# Side-chain swaps in a minibinder against a DUF669 protein

The target is a DUF669 domain-containing protein, possibly just one domain of it. Its binding site consists mostly of strands, with neighboring loops and a little helix.

Target sequence: MAIKMSYNSGFQVTPEGTYTVLVDDISIETAKNGNEYLSLRLAVQNNEIVKTIRIPYWQNADTGEYRLFDLMNIAKAFGIPEDTEYQSYDEFFAALSEYSEVPISVRIEHYTNPNTGKVSLNLRDIKPADDLQDLVNPFI

Starting minibinder, 92 residues: SKDDFSDEELDEVVDFALEEGENSKTPGPPAVESDDLDEIEELEEELAEEILSKLDKAESVEEMKEKIREFKEVFGGGNQFLTNAIKDYLLN

Folding the sequences together gives this model.
């Protein structure tokens, strides 16, 4: 038997809105069921508090593919030049790791699970932070 | 309940669930506000339970497809974890 403490009941969720964030970790993870996913860790600043958000981009276990639309949005947000070619997903993910401190723009929406009341985040409009071109990087 | 449907009907729903959809602009996967990777798995399992509960209550193939379509509009049609959970439920 174990007693598990949980303090993330959803009322501390970062409010909906558009944020400049840093991707400060990019890793390939394996879930307990053996499925793999690309995990992006975002640092989001809200009212002088830095919050951590993780996004899992799941690999299709039958085909080994990732959803290209998602990967292209990430690459574009980092400013990877158009027409850049990679020989494999592994090469591409290694290249993404070199952009771990590049700021990007995201729009956060909430989803509340009606059965559990837990709030998860839907991240939209992932794009380059240079849409904020007159601002100093808030993470320096 | 899935037990009220023929194998052909269930295969039709599975085929629908596996479709990428009409456009690739569906939302990406749900994210968690945590540094704990176990919370990613917990979130996906809880969302899978949500969709599977709705499928279990459905009274027609059309209703099952509608529930899956609604779920994909929120969480993206390419979410392999959720799609695999639907497939396993309907075929097992």
């Amino acid at each position: 038997m174990a007693i598990k403490m949980s303090y993330n009941s959803g009322f501390q969720v970062t409010p909906e809105g558009t944020y400049t964030v840093l991707v400060d970790d990019i890793s390939i993870e394996t879930a307990k069921n053996g499925n793999e996913y690309l995990s992006l860790r975002l640092a989001v600043q809200n009212n002088e508090i830095v919050k951590t958000i993780r996004i899992p981009y799941w690999q299709n276990a039958d085909t080994g593919e990732y959803r290209l639309f998602d990967l292209m949005n990430i690459a574009k947000a980092f400013g990877i030049p158009e027409d850049t070619e990679y020989q494999s997903y592994d090469e591409f993910f290694a290249a993404l790791s070199e952009y771990s401190e590049v700021p990007i723009s995201v729009r956060i929406e909430h989803y509340t699970n009606p059965n559990t009341g837990k709030v998860s985040l839907n991240l939209r409009d992932i794009k380059p932070a240079d849409d904020l071109q007159d601002l100093v990087n808030p993470f320096i | 309940s899935k037990d009220d449907f023929s194998d052909e009907e269930l295969d039709e729903v599975v085929d629908f669930a596996l479709e990428e959809g009409e456009n690739s602009k569906t939302p990406g996967p749900p994210a968690v506000e945590s540094d704990d990777l176990d919370e990613i798995e917990e979130l996906e399992e809880e969302l899978a339970e949500e969709i599977l509960s709705k499928l279990d209550k459905a009274e027609s193939v059309e209703e099952m497809k509608e529930k899956i379509r609604e779920f994909k509009e929120v969480f993206g049609g390419g979410n392999q974890f959720l799609t695999n959970a639907i497939k396993d439920y309907l075929l097992n």

Nothing here is measured in a lab: every structure and every outcome comes from a computational prediction. Each design is built on and compared with the parent sequence, the best so far, which changes only when a design improves on it.

## Design 1: S24G, K25R, F75L

Problem: The binder's S24 backbone hydrogen-bonds to target R67, K25 rests on target F69, and F75 on target Y111. In predicted binding, is S24G/K25R/F75L an improvement or a regression?

Solution: Neither; it performs on par. L75 keeps the contact with target Y111, while G24 and R25 only graze target R67 and F69. Position 75 apparently does not need a ring.

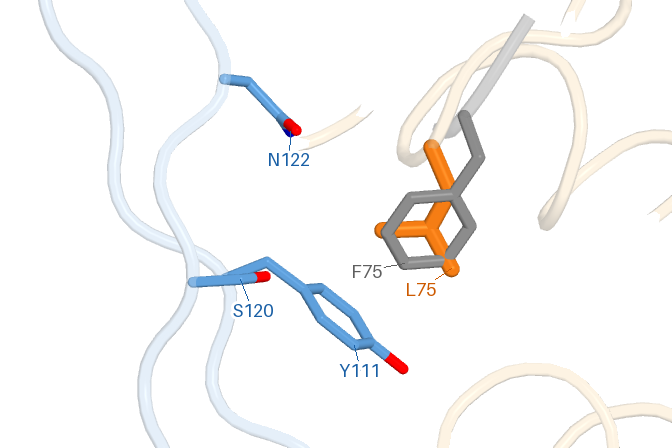
F75L beside target Y111, S120 and N122, with the old side chain gray, the new one orange and target residues blue. Only one of the repeated predictions is pictured each time, with dashes for its possible hydrogen bonds; only those that persist from model to model count as bonds in the text.

## Design 2: F81Y

Problem: F81, in the binder's fourth helix, lies against target W58. Does F81Y improve predicted binding?

Solution: No; it is neither better nor worse. Y81 still meets target W58, suggesting that the added hydroxyl matters little.

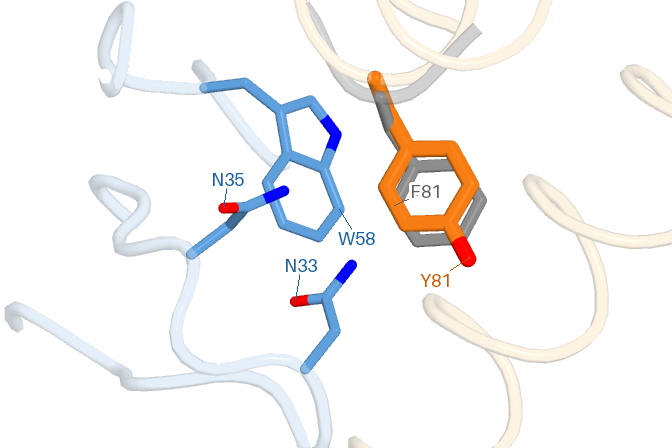
F81Y with target N33, N35 and W58.

## Design 3: Q80E

Problem: Neighboring Q80 touches target Q59 and hydrogen-bonds to target N60. Is it correct to say that Q80E is predicted to outperform the parent sequence?

Solution: No; performance is on par. E80 touches both residues without the hydrogen bond, which therefore seems dispensable.

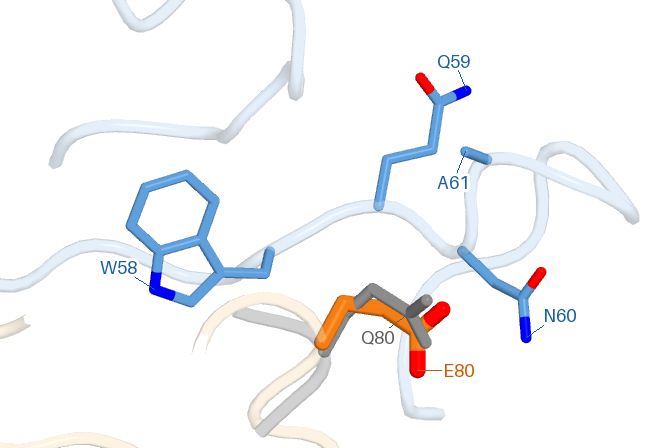
Q80E near target W58, Q59 and N60.

## Design 4: A31Q, V32F, L37V

Problem: In the binder's strand, A31 and V32 pair backbones with target L121 and R54, and A31 touches target I55 and L123. L37, in the second helix, lies against target E29 and R54. Is A31Q/V32F/L37V predicted to be the better binder?

Solution: No, predicted far worse. Q31 keeps its pairing, but F32 loses its backbone bond to target R54, and V37 touches only target E29. Bulkier side chains may disturb the strand, though no single swap can be blamed.

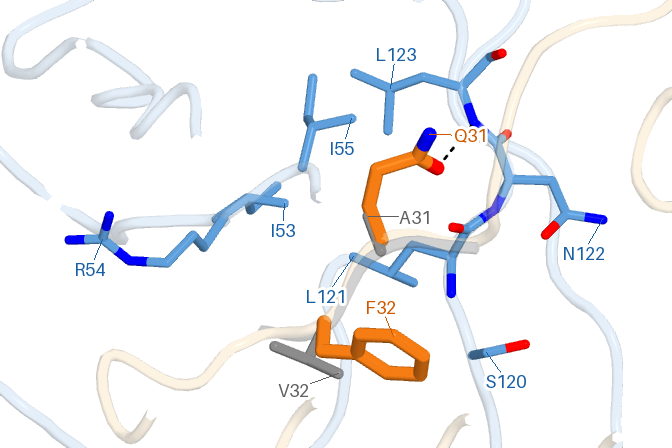
A31Q and V32F among target I53, R54, I55 and L121.

## Design 5: D38S, L43G, E46W

Problem: Along the binder's second helix, D38 grazes target K32, L43 touches target S120, and E46 meets target T116 and forms a salt bridge with target K118. Is D38S/L43G/E46W a predicted improvement or a regression?

Solution: A large regression. S38 and G43 make no lasting contact, W46 only brushes target N113, and L47 leaves target Y111. The lost salt bridge and glycine's tendency to loosen helices may both contribute.

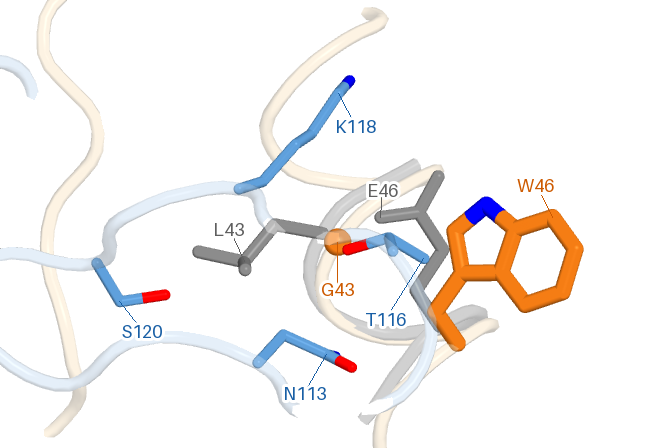
E46W and L43G with target N113, T116, K118 and S120.

## Design 6: P29A

Problem: P29, in the loop before the binder's strand, sits against target I55, P56 and Y57. Does P29A represent an improvement in predicted binding?

Solution: Yes, an improvement, and P29A joins the parent sequence. A29 trades that packing for backbone hydrogen bonds with target N122 and L123. Proline lacks a backbone NH, so alanine probably lets the strand pairing extend.

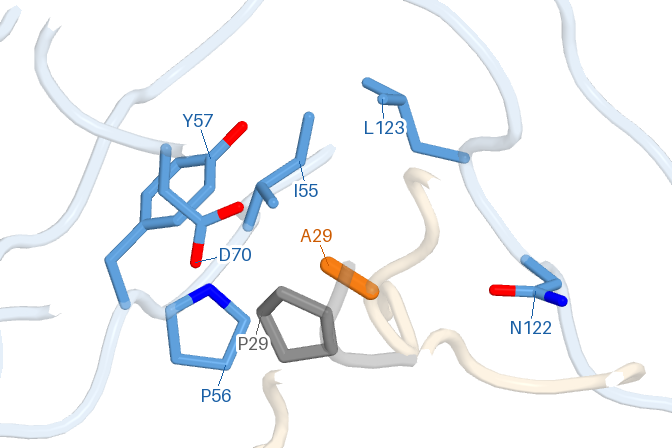
P29A among target I55, P56, Y57, N122 and L123.

## Design 7: I40V

Problem: I40, in the binder's second helix, nestles against target Y37, R54 and P56. Is it correct to expect I40V to outperform the parent sequence?

Solution: No; it is predicted on par. V40 reaches the same residues, so a slightly smaller branched hydrophobe seems sufficient.

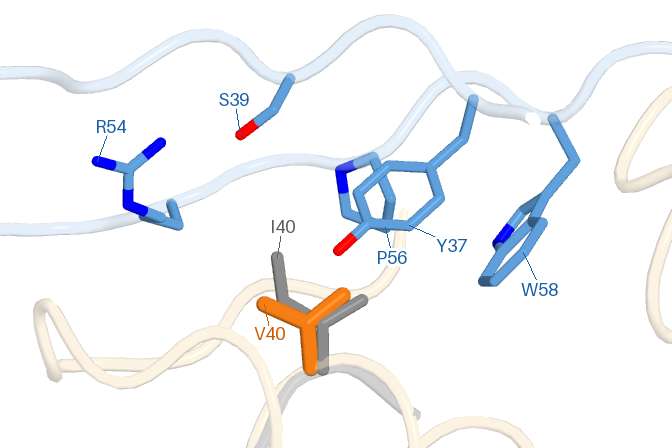
I40V with target Y37, R54 and P56.

## Design 8: L37W

Problem: Binder L37 rests on target E29 and R54. Is L37W predicted to be the better binder?

Solution: No, predicted worse. W37 only skims target Y37 and R54, and binder D35 loses its salt bridge to target R54. The large ring probably fits poorly here.

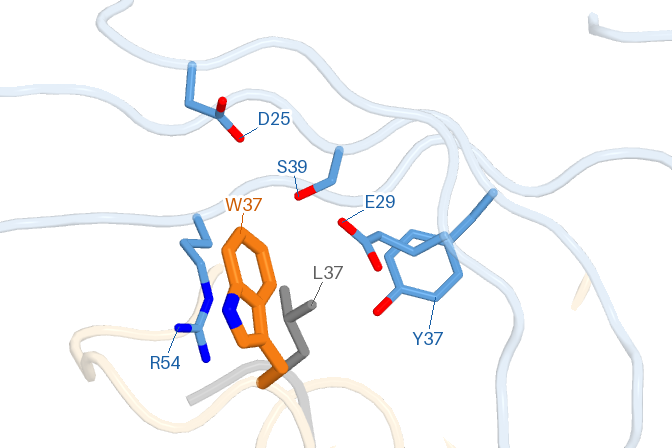
L37W near target E29, Y37 and R54.

## Design 9: I40M, L43Y, E44R

Problem: Binder I40 touches target Y37, R54 and P56, L43 touches target S120, and E44 lies against and hydrogen-bonds to target W58. In modelled binding, is I40M/L43Y/E44R an improvement or a regression?

Solution: A regression. Y43 and R44 form hydrogen bonds to target S120 and N33, but M40 loses target Y37 and the bond to target W58 disappears. The new bonds may not repay those losses.

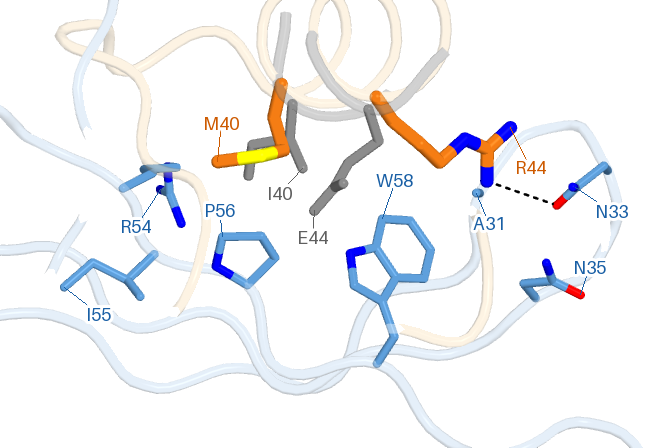
I40M and E44R with target N33, R54, P56 and W58.

## Design 10: A31V, V74N, G78A

Problem: Binder A31 pairs with target L121. V74, in the third helix, touches target Y111 and bonds through its backbone to target N122 and R124. Loop residue G78 grazes target R67 and D70. Does A31V/V74N/G78A improve predicted binding?

Solution: No, it is a regression. V31 adds target I53 and I55, N74 keeps its contacts, and A78 settles on target R67. Binder P27 and Q80 each lose a hydrogen bond, so added bulk may shift the fit, but the cause is unclear.

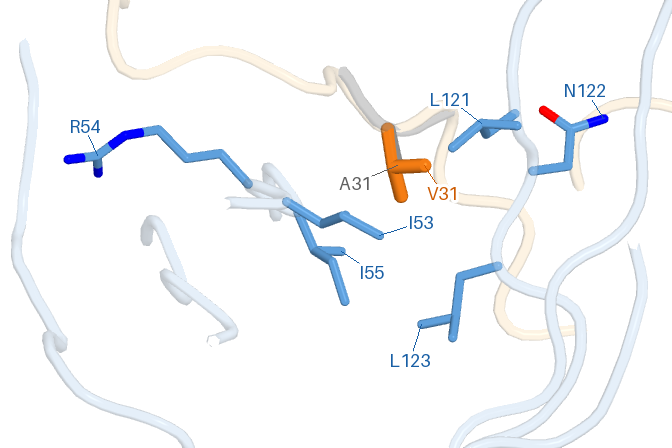
A31V among target I53, I55 and L121.

## Design 11: E41I

Problem: E41, in the binder's second helix, hydrogen-bonds to the backbone of target K32. Is it correct that E41I outperforms the parent sequence in predicted binding?

Solution: No; the two are on par. I41 touches target A31, K32, N33 and W58, and this packing may offset the lost bond.

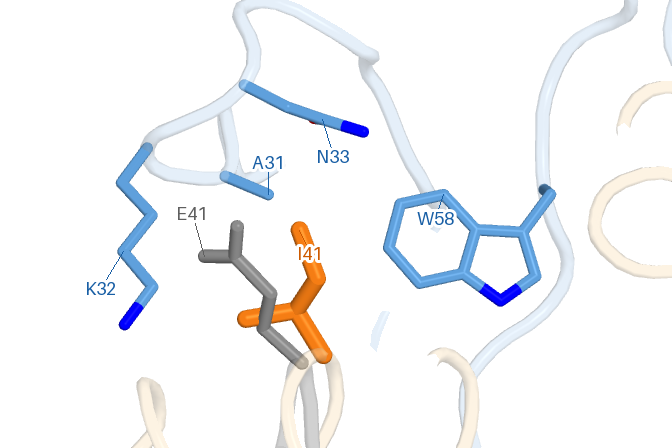
E41I with target A31, K32, N33 and W58.

## Design 12: I40D, E50D, F81Y

Problem: Binder I40 meets target Y37, R54 and P56. E50, further along that helix, hydrogen-bonds to target Y111 and touches target P114, while F81 touches target W58. Is I40D/E50D/F81Y predicted to bind better?

Solution: No, predicted worse. D40 bonds to target Y37 and R54, D50 switches to target N115, and Y81 stays on target W58. Binder A29 loses its backbone bonds, which may be part of the cost.

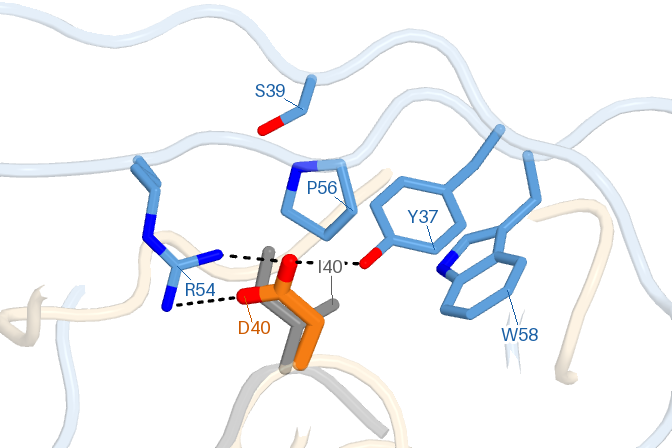
I40D with target Y37, R54 and P56.

## Design 13: I40D

Problem: Now I40 alone changes, against the same target Y37, R54 and P56. In predicted binding, is I40D an improvement or a regression?

Solution: A regression. D40 hydrogen-bonds to target Y37 and forms a salt bridge with target R54, but it leaves target P56, and binder D35 loses its own bridge to that arginine. Burying a charge probably costs more than these bonds return.

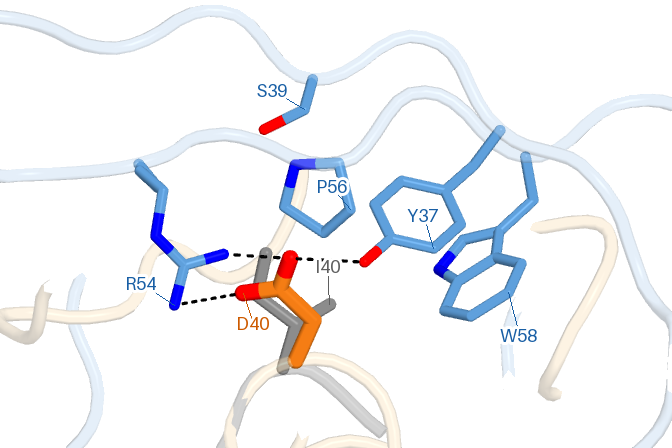
I40D near target Y37, S39, R54 and P56.

## Design 14: P30F

Problem: P30, in the binder's strand, lightly touches target I55, P56, L121 and N122. Does P30F improve modelled binding?

Solution: No; it is neither better nor worse. F30 lies on target P56 and S120, while A29 loses its bond to target N122. Gain and loss may cancel.

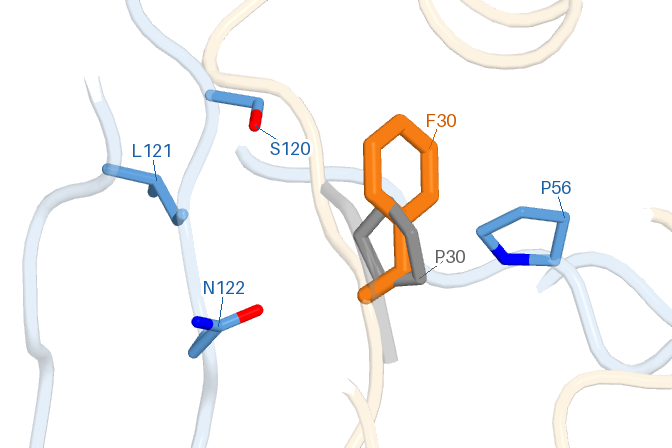
P30F with target P56, S120, L121 and N122.

## Design 15: E44F, E46D, F81Y

Problem: Binder E44 hydrogen-bonds to target W58, F81 touches the same ring, and E46 forms a salt bridge with target K118. Is it correct to expect E44F/E46D/F81Y to outperform the parent sequence?

Solution: Correct; it is predicted to do so, and all three swaps are carried forward. F44 covers target P56 and W58, D46 keeps the bridge and touches target T116, and Y81 stays on target W58. Nonpolar packing by F44 is a plausible reason, and F81Y alone is neutral in design 2, but neither E44F nor E46D is tested separately.

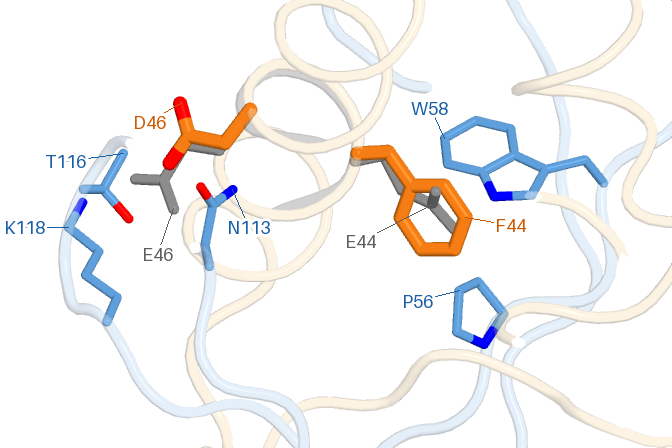
E44F and E46D with target P56, W58, T116 and K118.

## Design 16: S24D

Problem: Binder loop residue S24 hydrogen-bonds through its backbone to target R67. Is S24D predicted to be the better binder?

Solution: No, predicted comparable. D24 keeps that bond and adds no salt bridge, so the side chain seems to matter little.

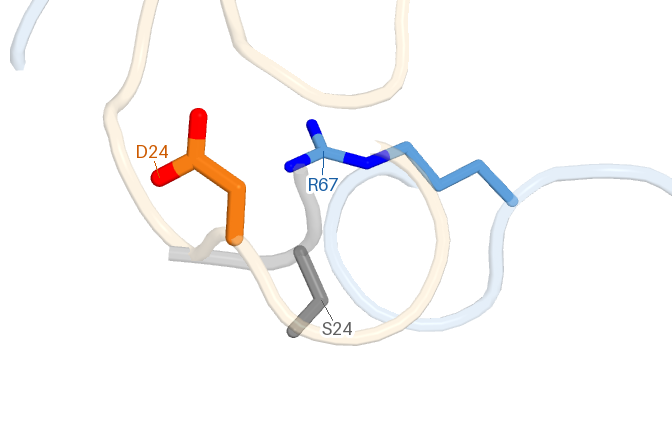
S24D beside target R67.

## Design 17: G28S

Problem: G28, in the same loop, brushes target N122, L123 and R124. In predicted binding, is G28S an improvement or a regression?

Solution: An improvement, and G28S enters the parent sequence. S28 touches target Y57 and bonds through its backbone to target D70, while T26 regains its bond to target R67. Some bonds to target N122 and R124 disappear, but the loop probably finds a better seat overall.

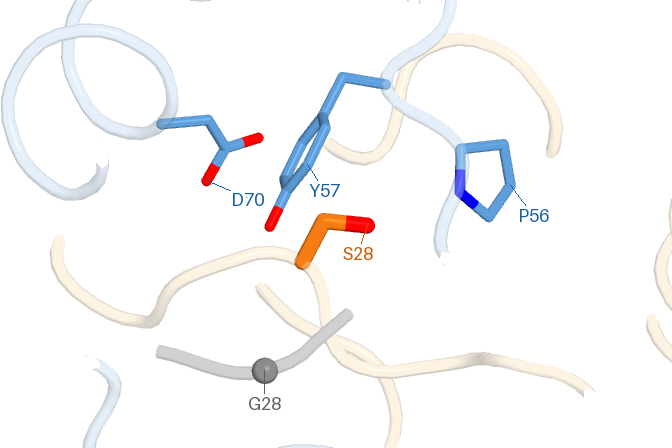
G28S with target P56, Y57 and D70, the old binder overlaid on the new pose.

## Design 18: K25S

Problem: K25, also in that loop, leans on target F69. Does K25S improve predicted binding?

Solution: No, it is a regression. S25 finds no stable partner, T26 loses its bond to target R67, and S28 leaves target Y57 and D70. Since arginine is tolerated in design 1, a long, positive side chain may help position this loop.

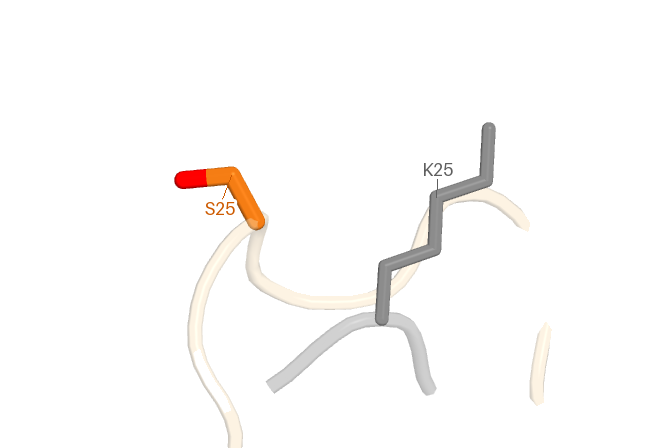
K25S with the old binder overlaid on the new pose and no target residue near enough to draw.

## Design 19: T26S, A31V, D35E

Problem: The binder's T26 backbone bonds to target R67. A31 pairs with target L121 and touches target I55 and L123. Loop residue D35 touches target T52 and forms salt bridges with target R41 and R54. Is it correct that T26S/A31V/D35E is predicted to outperform the parent sequence?

Solution: No; it underperforms. S26 loses its bond, V31 shifts from target L123 to target I53 and L121, and E35 trades the bridge to target R54 for a hydrogen bond to target T52. Any of the three swaps could be responsible.

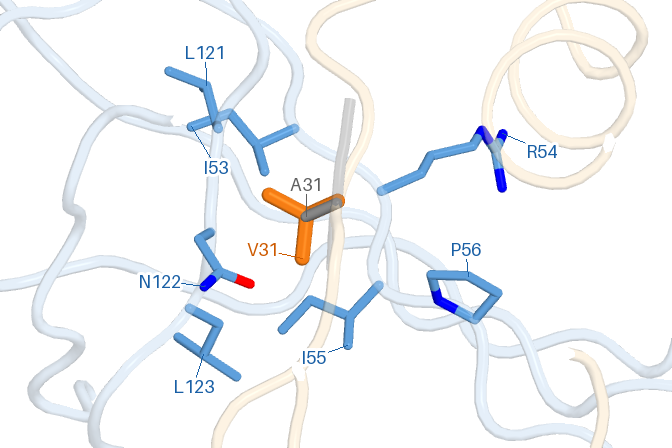
A31V with target I53, I55, L121 and L123.

## What this target wants from a binder

The best is design 17, carrying G28S, P29A, E44F, E46D and F81Y. It is predicted to bind far better than the start, and its interface is modelled with confidence.

Final sequence: SKDDFSDEELDEVVDFALEEGENSKTPSAPAVESDDLDEIEELFEDLAEEILSKLDKAESVEEMKEKIREFKEVFGGGNQYLTNAIKDYLLN

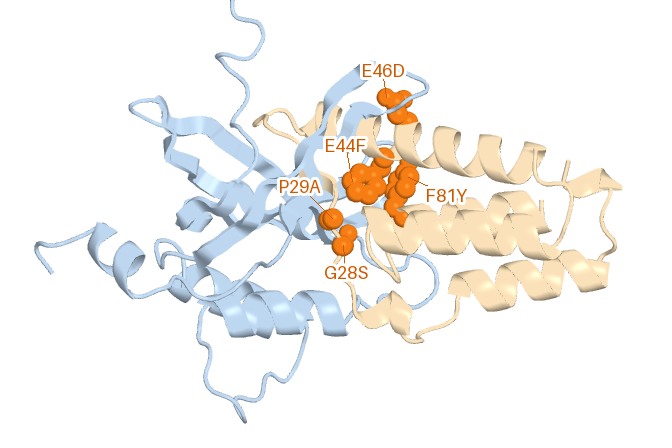
The final complex, with the target pale blue, the binder pale orange and side chains that differ from the start as orange spheres.

The predictions favor backbone pairing from binder positions 29 to 34, with target L121 and L123 on one side and target T52 and R54 on the other. The loop leading in does better with alanine than proline at 29, serine than glycine at 28, and lysine than serine at 25. Alanine is the safer choice at 31: every design that enlarges it fares worse, though always alongside other swaps.

Along the second helix, they favor leucine over tryptophan at 37, and isoleucine or valine over aspartate at 40. The best design also sets aromatic rings at 44 and 81 against target W58, keeps L43 on target S120, and gathers L47, E50, V74 and F75 around target Y111. Its D35 faces target R41 and R54, and its D46 faces target K118.

Binder positions 24, 30, 41, 75, 80 and 81 tolerate the swaps tried. The predictions argue against bulk at 37 and a negative charge at 40 and, less certainly, against crowding the strand or stripping contacts from the second helix.